User: This site on an OmpR/PhoB-type domain-containing protein mixes nonpolar side chains with acidic and basic ones, so a binder must cover greasy surface while accommodating nearby charges. How do variants of this nanobody compare?

Target: MLVFGDLEVDTDGMEVRRAGEQVALTPTEMRLLLEFSSAPGTVLSRDKLLERVWDYGWGGDTRVVDVHVQRLRTKIGQDRIETVRGFGYKLRG

Starting nanobody: EVQLVESGGGVVQPGGSLRLSCAASGFTIRRYLMYWYRQAAGIERELIAYILLSHFKYYVDSVKGRFTISRDNSENTMYLQMNSLRAEDTGLYYCARPRSDEIVAGARRPENLHWGQGTLVTVSS

Modelled complex:
């Protein structure tokens, strides 16, 4: 069980809760959340996320990362994932 | 029509290896969290592994280090490589897909899964 403020992530059970309420994520959204959760507070670049979540090589179109980060934000909290301008995104603890 | 067809089961000596396949049709496996379960005689089906997309994998402690789950999205097929097999690994092995592509609590309940027919693995000395 990983805990980040009101967000609870149970990787064994594949459950996510926000303030005690279940959050339904698609496989891509879940994979993105798990990537952030493996390195909380670490800035992950768009290219790194593209490679690790979408299996794209370096230099691919990173707009899909931004779309899915926004989708994830709407589900887990807008301020849970921080944009670090010029560098990427990070999960706030 | 959603279908899952397991294959690759058989009889093997302790310490041996088998590779199971789960051929999927009627859906794209890349869009789903996919599971392997097994069932020994007289016991309920137990989750043994799952794979999320291509790289995020989970194993229960009893198989960790011996079994490897993988998938080939171009073949729409999931695999379970089983090494260092033991007598207690004997059972019917099932692949499963959740009813929804959204990952929710309770998705692993048997009534919420699409099941294959299973493939029998027998480990006997």
């Amino acid at each position: 069980m990983l805990v980040f403020g009101d967000l609870e992530v149970d990787t064994d059970g594949m459950e996510v809760r926000r303030a005690g309420e279940q959050v339904a994520l698609t496989p891509t959204e879940m994979r993105l959340l798990l990537e952030f959760s493996s390195a909380p507070g670490t800035v992950l670049s768009r290219d790194k996320l593209l490679e690790r979540v979408w299996d794209y090589g370096w230099g691919g179109d990173t707009r899909v990362v931004d779309v899915h980060v926004q989708r994830l934000r709407t589900k887990i909290g807008q301020d849970r994932i921080e944009t670090v301008r010029g560098f990427g995104y990070k999960l706030r603890g | 029509e959603v279908q899952l067809v397991e294959s690759g089961g058989g009889v093997v000596q302790p310490g041996g290896s088998l590779r199971l396949s789960c051929a999927a049709s009627g859906f794209t496996i890349r869009r789903y969290l996919m599971y392997w379960y097994r069932q020994a005689a007289g016991i309920e089906r137990e989750l043994i592994a799952y794979i999320l997309l291509s790289h995020f994998k989970y194993y229960v402690d009893s198989v960790k280090g011996r079994f490897t789950i993988s998938r080939d999205n171009s073949e729409n097929t999931m695999y379970l490589q089983m090494n260092s097999l033991r007598a207690e690994d004997t059972g019917l092995y099932y692949c499963a897909r959740p009813r929804s592509d959204e990952i929710v609590a309770g998705a692993r309940r048997p009534e919420n899964l699409h099941w294959g027919q299973g493939t029998l693995v027998t480990v006997s000395s």

Expert: All structures and binding effects here are computed, not measured. Each round mutates the parent sequence, meaning the best nanobody so far. Numbering runs sequentially along each chain, without an antibody scheme.

User: With aspartate in place of Phe56 and glutamine in place of Ala105, does the nanobody hold on as well as before?

Expert: No, it is predicted to hold on less well. In the parent, Phe56 rests on target Arg31 and Leu34, while Ala105 touches target Glu15 and Gln22, with a backbone hydrogen bond to the latter. The variant has no reliable pose, and neither mutation can be blamed alone.

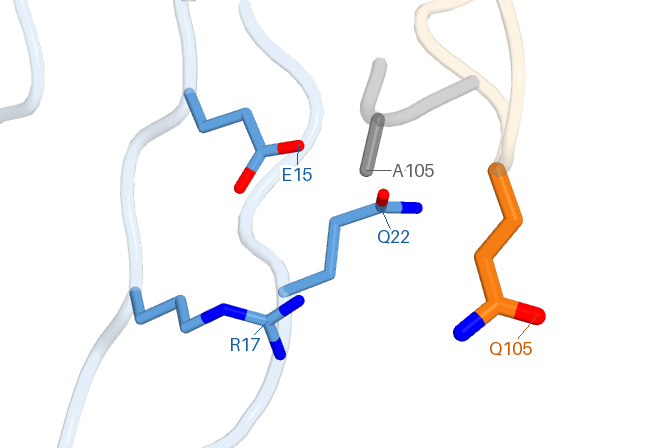
Glutamine (orange) in place of Ala105 (gray), overlaid on the parent's pose, with target Glu15, Arg17 and Gln22 in blue. The close-ups each come from a single predicted structure, whose polar contacts are dashed; the description keeps to bonds found in a majority of the models.

User: What would you expect from leucine in place of Tyr50 and methionine in place of Leu52?

Expert: Expect weaker binding. Tyr50 hydrogen-bonds to the backbone of target Thr11 and covers Met14; Leu52 sits against target Pro27, Met30 and Arg31. Leucine lacks tyrosine's hydroxyl, which may contribute, but the new contacts are uncertain.

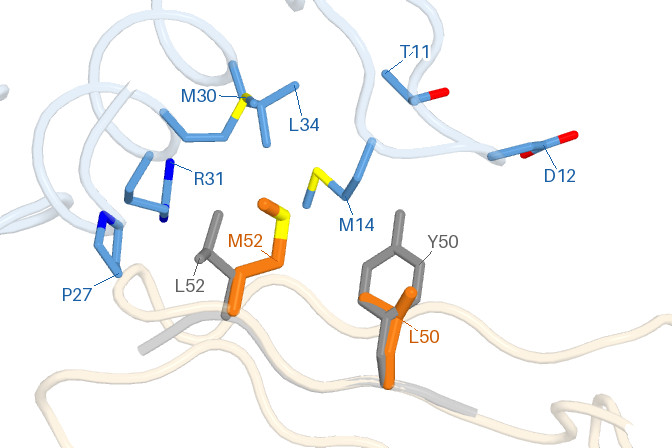
Leucine in place of Tyr50 and methionine in place of Leu52, overlaid near target Thr11, Met14, Pro27 and Met30.

User: Which way does affinity shift with glutamate in place of Tyr50 and histidine in place of Tyr58?

Expert: Downward, by prediction. Tyr50 lies on target Met14 and Tyr58 on target Asp12. The variant cannot be placed confidently, though an added acid plausibly suits neither neighbour.

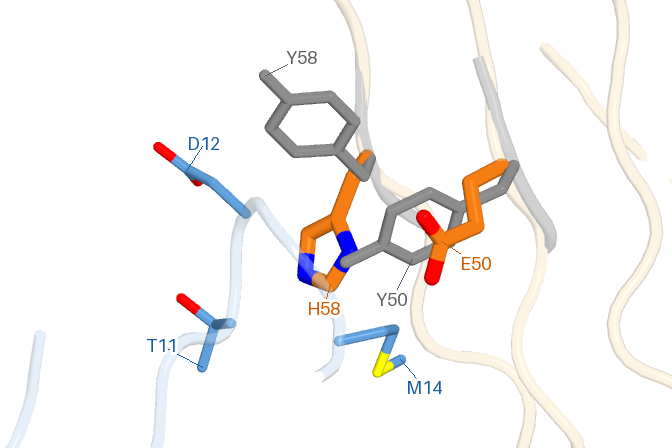
Glutamate in place of Tyr50 and histidine in place of Tyr58, overlaid near target Thr11, Asp12 and Met14.

User: What's the verdict on tryptophan in place of Asp101 and tyrosine in place of Gly106?

Expert: Unfavourable, with weaker predicted binding. In CDR3, Asp101 only grazes target Leu25, Thr26 and Pro27, and Gly106 brushes target Glu15. These faint contacts explain little, and the variant's position is unresolved.

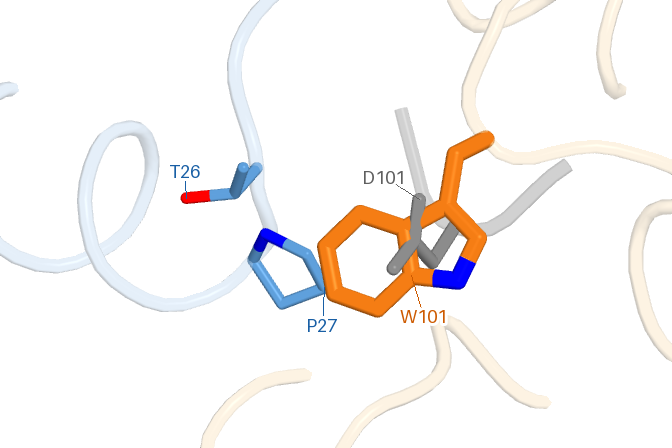
Tryptophan in place of Asp101, overlaid near target Thr26 and Pro27.

User: Does serine in place of Leu53, with threonine in place of Val104, make a weaker or stronger partner?

Expert: Much stronger, the predictions say, and this becomes the parent sequence. Ser53 keeps leucine's contact with target Arg31, and Thr104 keeps valine's with target Gln22 and Ala24. Elsewhere, binder Arg30 gains a backbone hydrogen bond to target Arg31, binder Phe56 reaches target Glu35, and binder Tyr50 moves its hydrogen bond from the backbone of target Thr11 to that of Asp12. Small polar side chains may let the loops settle better, but neither mutation earns the credit alone.

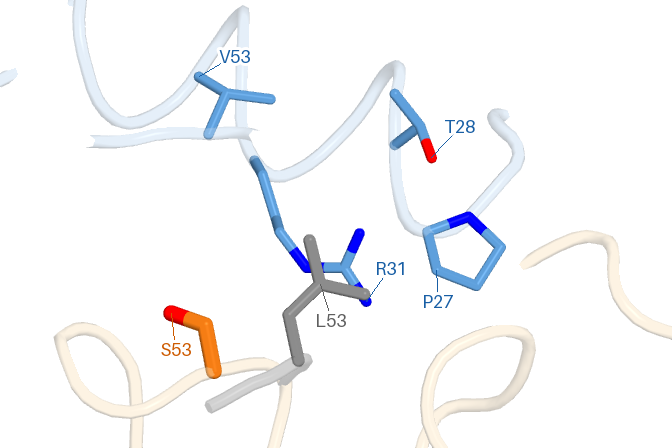
Serine in place of Leu53, with target Pro27, Thr28 and Arg31.

User: Is binding worse or better with phenylalanine in place of Tyr50?

Expert: Worse, as modelled. The ring still covers target Met14, but the hydrogen bond to the backbone of target Asp12 disappears, suggesting that the hydroxyl matters.

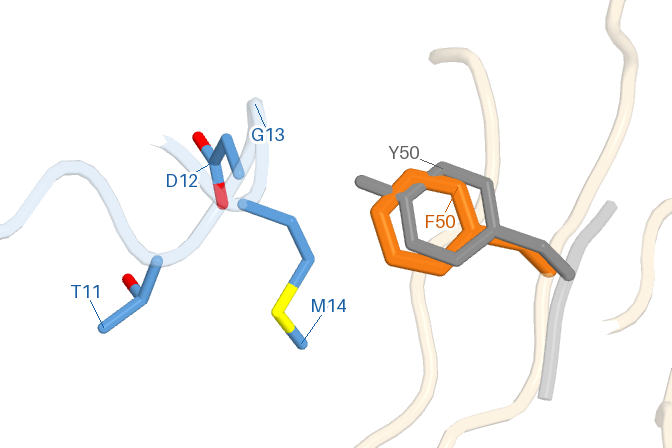
Phenylalanine in place of Tyr50, with target Asp12, Gly13 and Met14.

User: With lysine in place of Phe56, does the nanobody hold on as well?

Expert: No, its predicted hold is far weaker. Phe56 lies against target Leu34 and Glu35. Lysine yields no dependable pose; a flexible, charged chain is probably a poor substitute for a flat ring.

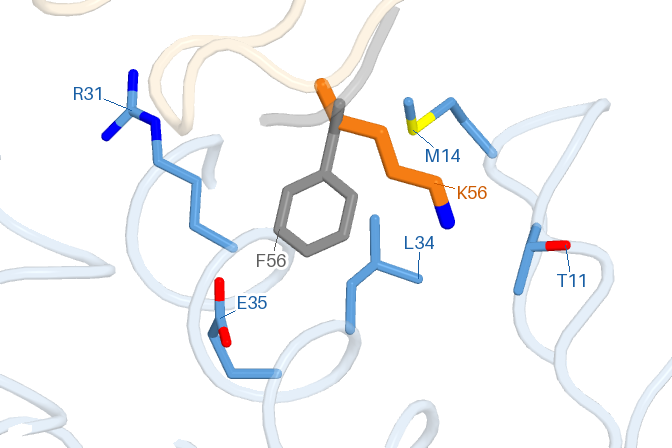
Lysine in place of Phe56, overlaid near target Arg31, Leu34 and Glu35.

User: What would you expect from alanine in place of Thr104 and tyrosine in place of Arg108?

Expert: Expect much weaker binding. Thr104 meets target Gln22 and Ala24, and Arg108 hydrogen-bonds to the backbone of target Gly13. Disturbing either could be costly, but the variant's contacts are unclear.

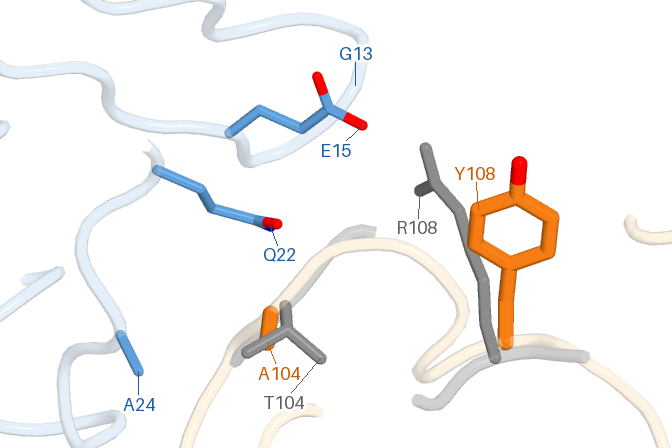
Alanine in place of Thr104 and tyrosine in place of Arg108, with target Gly13, Glu15, Gln22 and Ala24.

User: Predict how arginine in place of Phe56 shifts affinity.

Expert: Downward; computed affinity drops sharply. No convincing arrangement replaces the ring's contacts with target Leu34 and Glu35. As with lysine, the nearby acid apparently does not make a positive charge welcome.

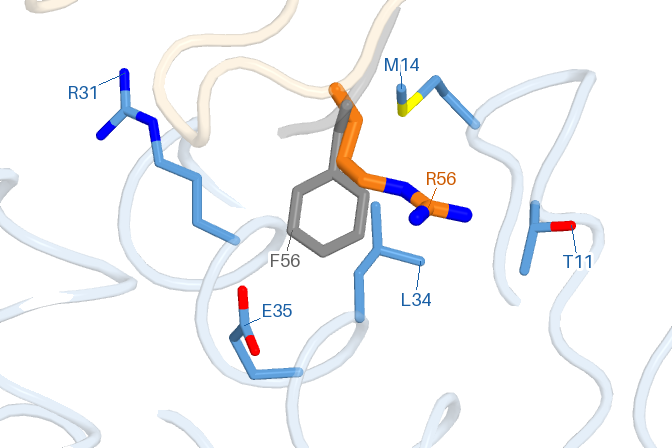
Arginine in place of Phe56, overlaid near target Arg31, Leu34 and Glu35.

User: What's the verdict on valine in place of Tyr50?

Expert: Unfavourable, with far weaker predicted binding. Valine still touches target Met14 but loses the bond to Asp12, and binder Arg108 loses its bond to target Gly13. Since phenylalanine costs less, the ring probably matters as well as the hydroxyl.

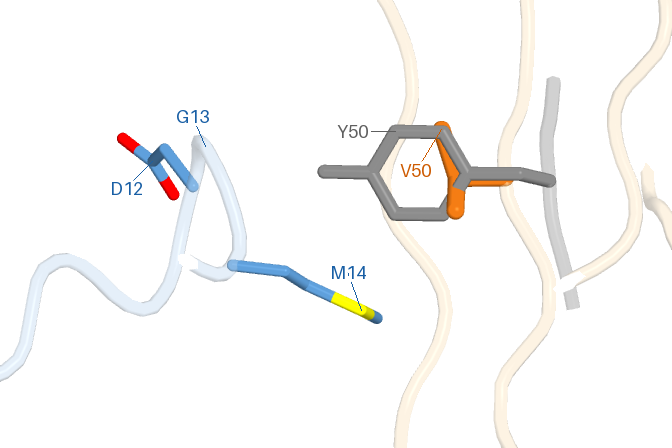
Valine in place of Tyr50, with target Asp12, Gly13 and Met14.

User: Does leucine in place of Phe56 make a weaker or stronger partner?

Expert: Much weaker, by prediction. Leucine retains target Leu34 but misses Glu35. Binder Ser53 and Arg108 lose target Arg31 and Gly13 respectively, although binder Tyr50 gains a bond to the backbone of target Thr11 and binder Ala105 meets target Glu15. Being nonpolar seems insufficient here.

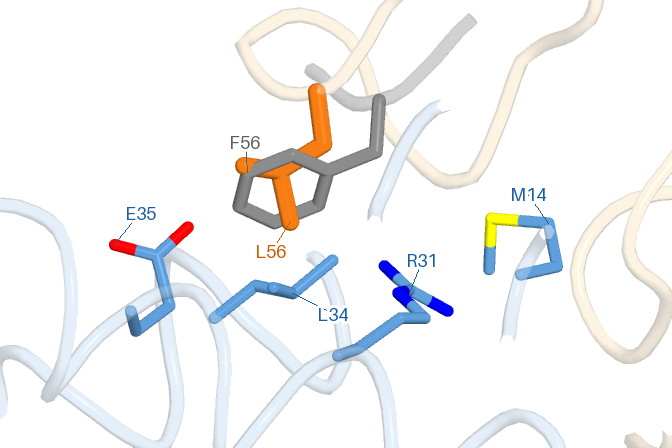
Leucine in place of Phe56, with target Arg31, Leu34 and Glu35.

User: Is binding worse or better with phenylalanine in place of Leu52?

Expert: Far worse, as computed. Leu52 nestles among target Met14, Pro27, Met30 and Arg31, with a backbone hydrogen bond to that arginine. The variant finds no trustworthy fit, perhaps because the ring is too bulky.

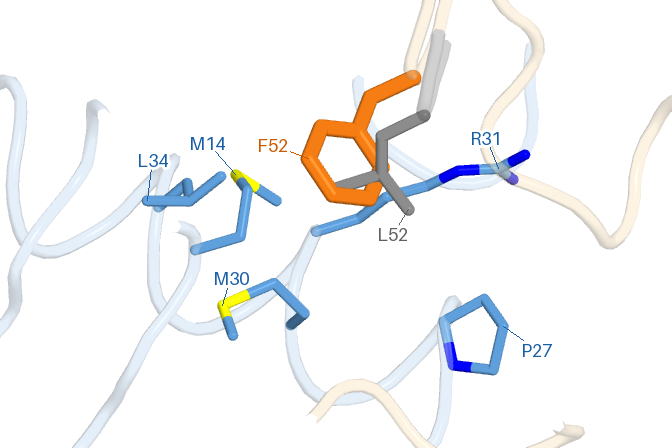
Phenylalanine in place of Leu52, with target Met14, Pro27, Met30 and Arg31.

User: With tyrosine in place of Ile103, does the nanobody hold on as well?

Expert: No, it is expected to hold on far less well. Ile103 contacts target Met14, Pro27 and Met30, and hydrogen-bonds backbone to backbone with target Leu25. Tyrosine's placement is uncertain, but it may crowd this nonpolar patch.

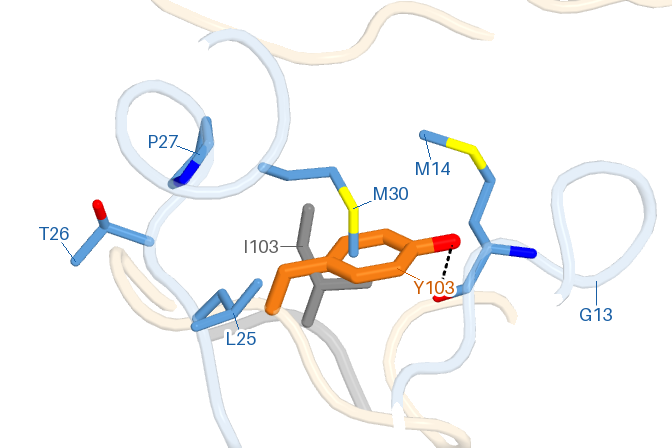
Tyrosine in place of Ile103, with target Met14, Leu25, Pro27 and Met30.

User: What would you expect from leucine in place of both Ser53 and Ile103?

Expert: Expect much weaker binding. Ser53 touches target Arg31, and Ile103 occupies the patch around target Met30. Added bulk at the first or altered branching at the second could interfere; this round gives no clear pose and cannot separate them.

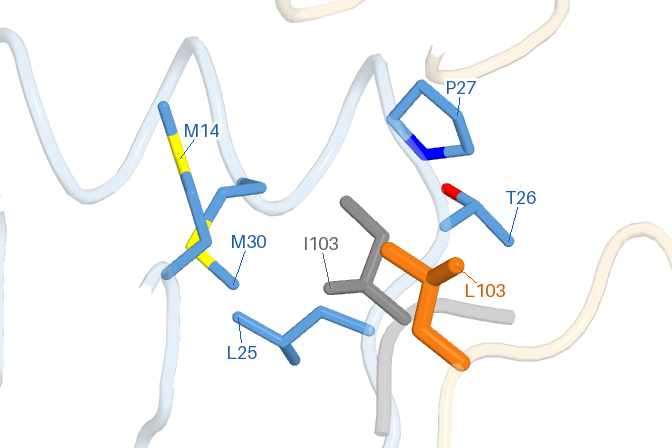
Leucine in place of Ile103, overlaid near target Met14, Leu25, Pro27 and Met30.

User: Which way does glutamine in place of Phe56 move affinity?

Expert: Steeply downward, by prediction. The parent's packing against target Leu34 and Glu35 gives way to an ill-defined complex. Even an uncharged polar chain seems unable to replace the ring.

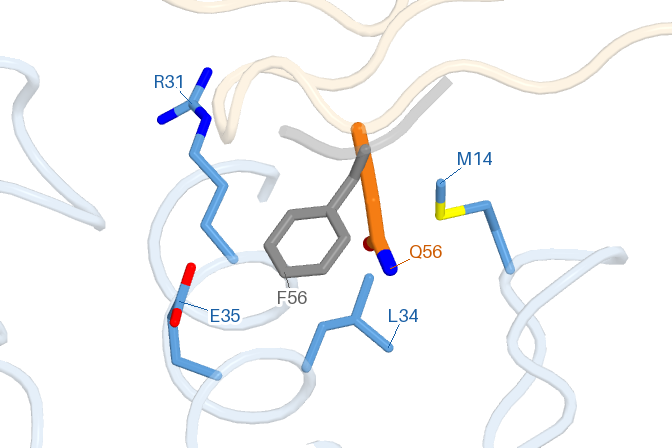
Glutamine in place of Phe56, overlaid near target Arg31, Leu34 and Glu35.

User: What's the verdict on aspartate in place of His55?

Expert: Unfavourable, with far weaker modelled binding. His55 leans on target Arg52. Aspartate cannot be positioned reliably, but repulsion from target Glu35 and Asp55 may outweigh any attraction to that arginine.

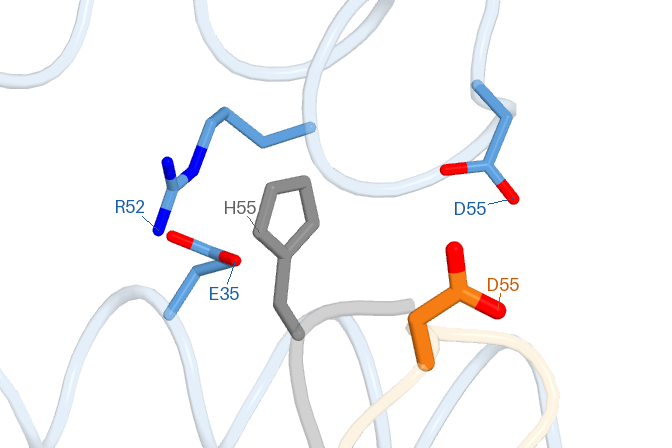
Aspartate in place of His55, overlaid near target Glu35, Arg52 and Asp55.

User: Does leucine in place of Glu102 make a weaker or stronger partner?

Expert: Stronger, by prediction, so it joins the parent sequence. Glu102 rests on target Ala24, while leucine reaches both Ala24 and Thr26. It probably covers their methyl groups without the cost of stripping water from a charge.

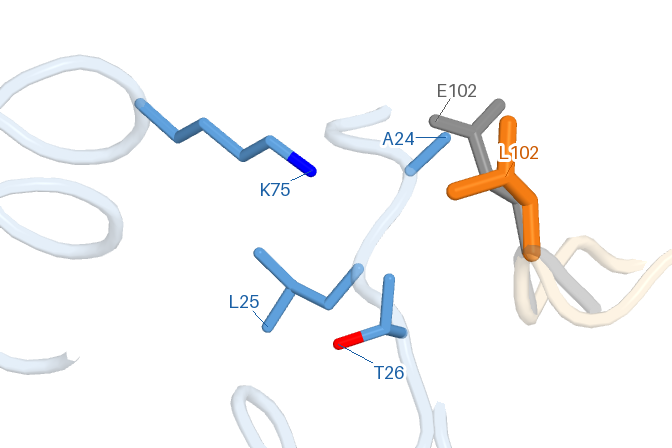
Leucine in place of Glu102, with target Ala24, Thr26 and Lys75.

User: Is binding worse or better with arginine in place of His55?

Expert: Better, as modelled, and the mutation is carried forward. In this parent, histidine touches and hydrogen-bonds to target Arg52. Arginine keeps the contact, loses that bond, and reaches target Glu35 to form a salt bridge. The bridge apparently outweighs the like charge of target Arg52.

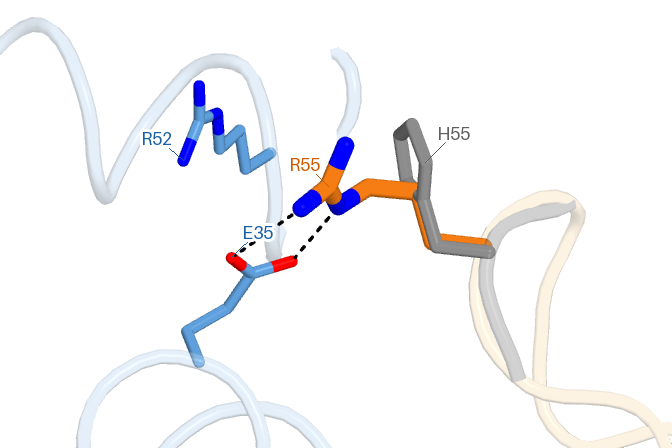
Arginine in place of His55, with target Glu35 and Arg52.

User: With arginine in place of Ser53 and glutamate in place of Asp101, does the nanobody hold on as well?

Expert: No, its predicted hold is far weaker. Ser53 adjoins target Arg31, while Asp101 skims target Leu25, Thr26 and Pro27. A bulky cation beside that arginine could be repelled, but with paired mutations and no secure pose, this is conjecture.

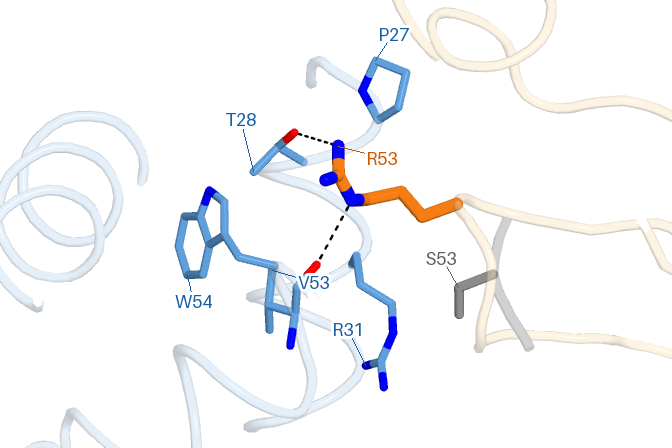
Arginine in place of Ser53, with target Pro27, Thr28, Arg31 and Trp54.

User: Which design ranks highest, and what does this target want?

Expert: The best has serine in place of Leu53, arginine in place of His55, leucine in place of Glu102 and threonine in place of Val104. It is predicted to bind far better than the start, with a confidently modelled interface.

Its sequence: EVQLVESGGGVVQPGGSLRLSCAASGFTIRRYLMYWYRQAAGIERELIAYILSSRFKYYVDSVKGRFTISRDNSENTMYLQMNSLRAEDTGLYYCARPRSDLITAGARRPENLHWGQGTLVTVSS

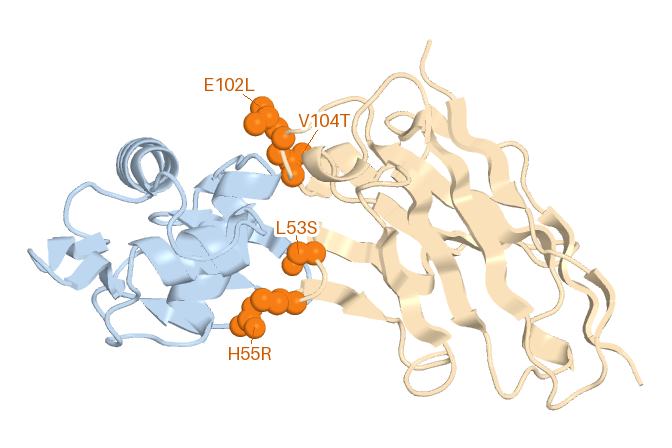
The final complex, with the target pale blue, the binder pale orange and side chains that differ from the start as orange spheres.

The predictions favour a snug aliphatic core, with binder Leu52 and Ile103 on target Met14, Pro27 and Met30. Beside it they favour aromatics: binder Tyr50, whose hydroxyl reaches the target backbone, and binder Phe56 against target Leu34 and Glu35. Around these, they prefer arginine at binder position 55 for target Glu35, leucine at 102 for target Ala24 and Thr26, and the small polar binder residues Ser53 and Thr104, supported only as a pair.

On the binder, they argue against large rings at 52 or 103, an acid at 55, removing the hydroxyl or ring at 50, and trading Phe56 for a charged, polar or smaller aliphatic side chain.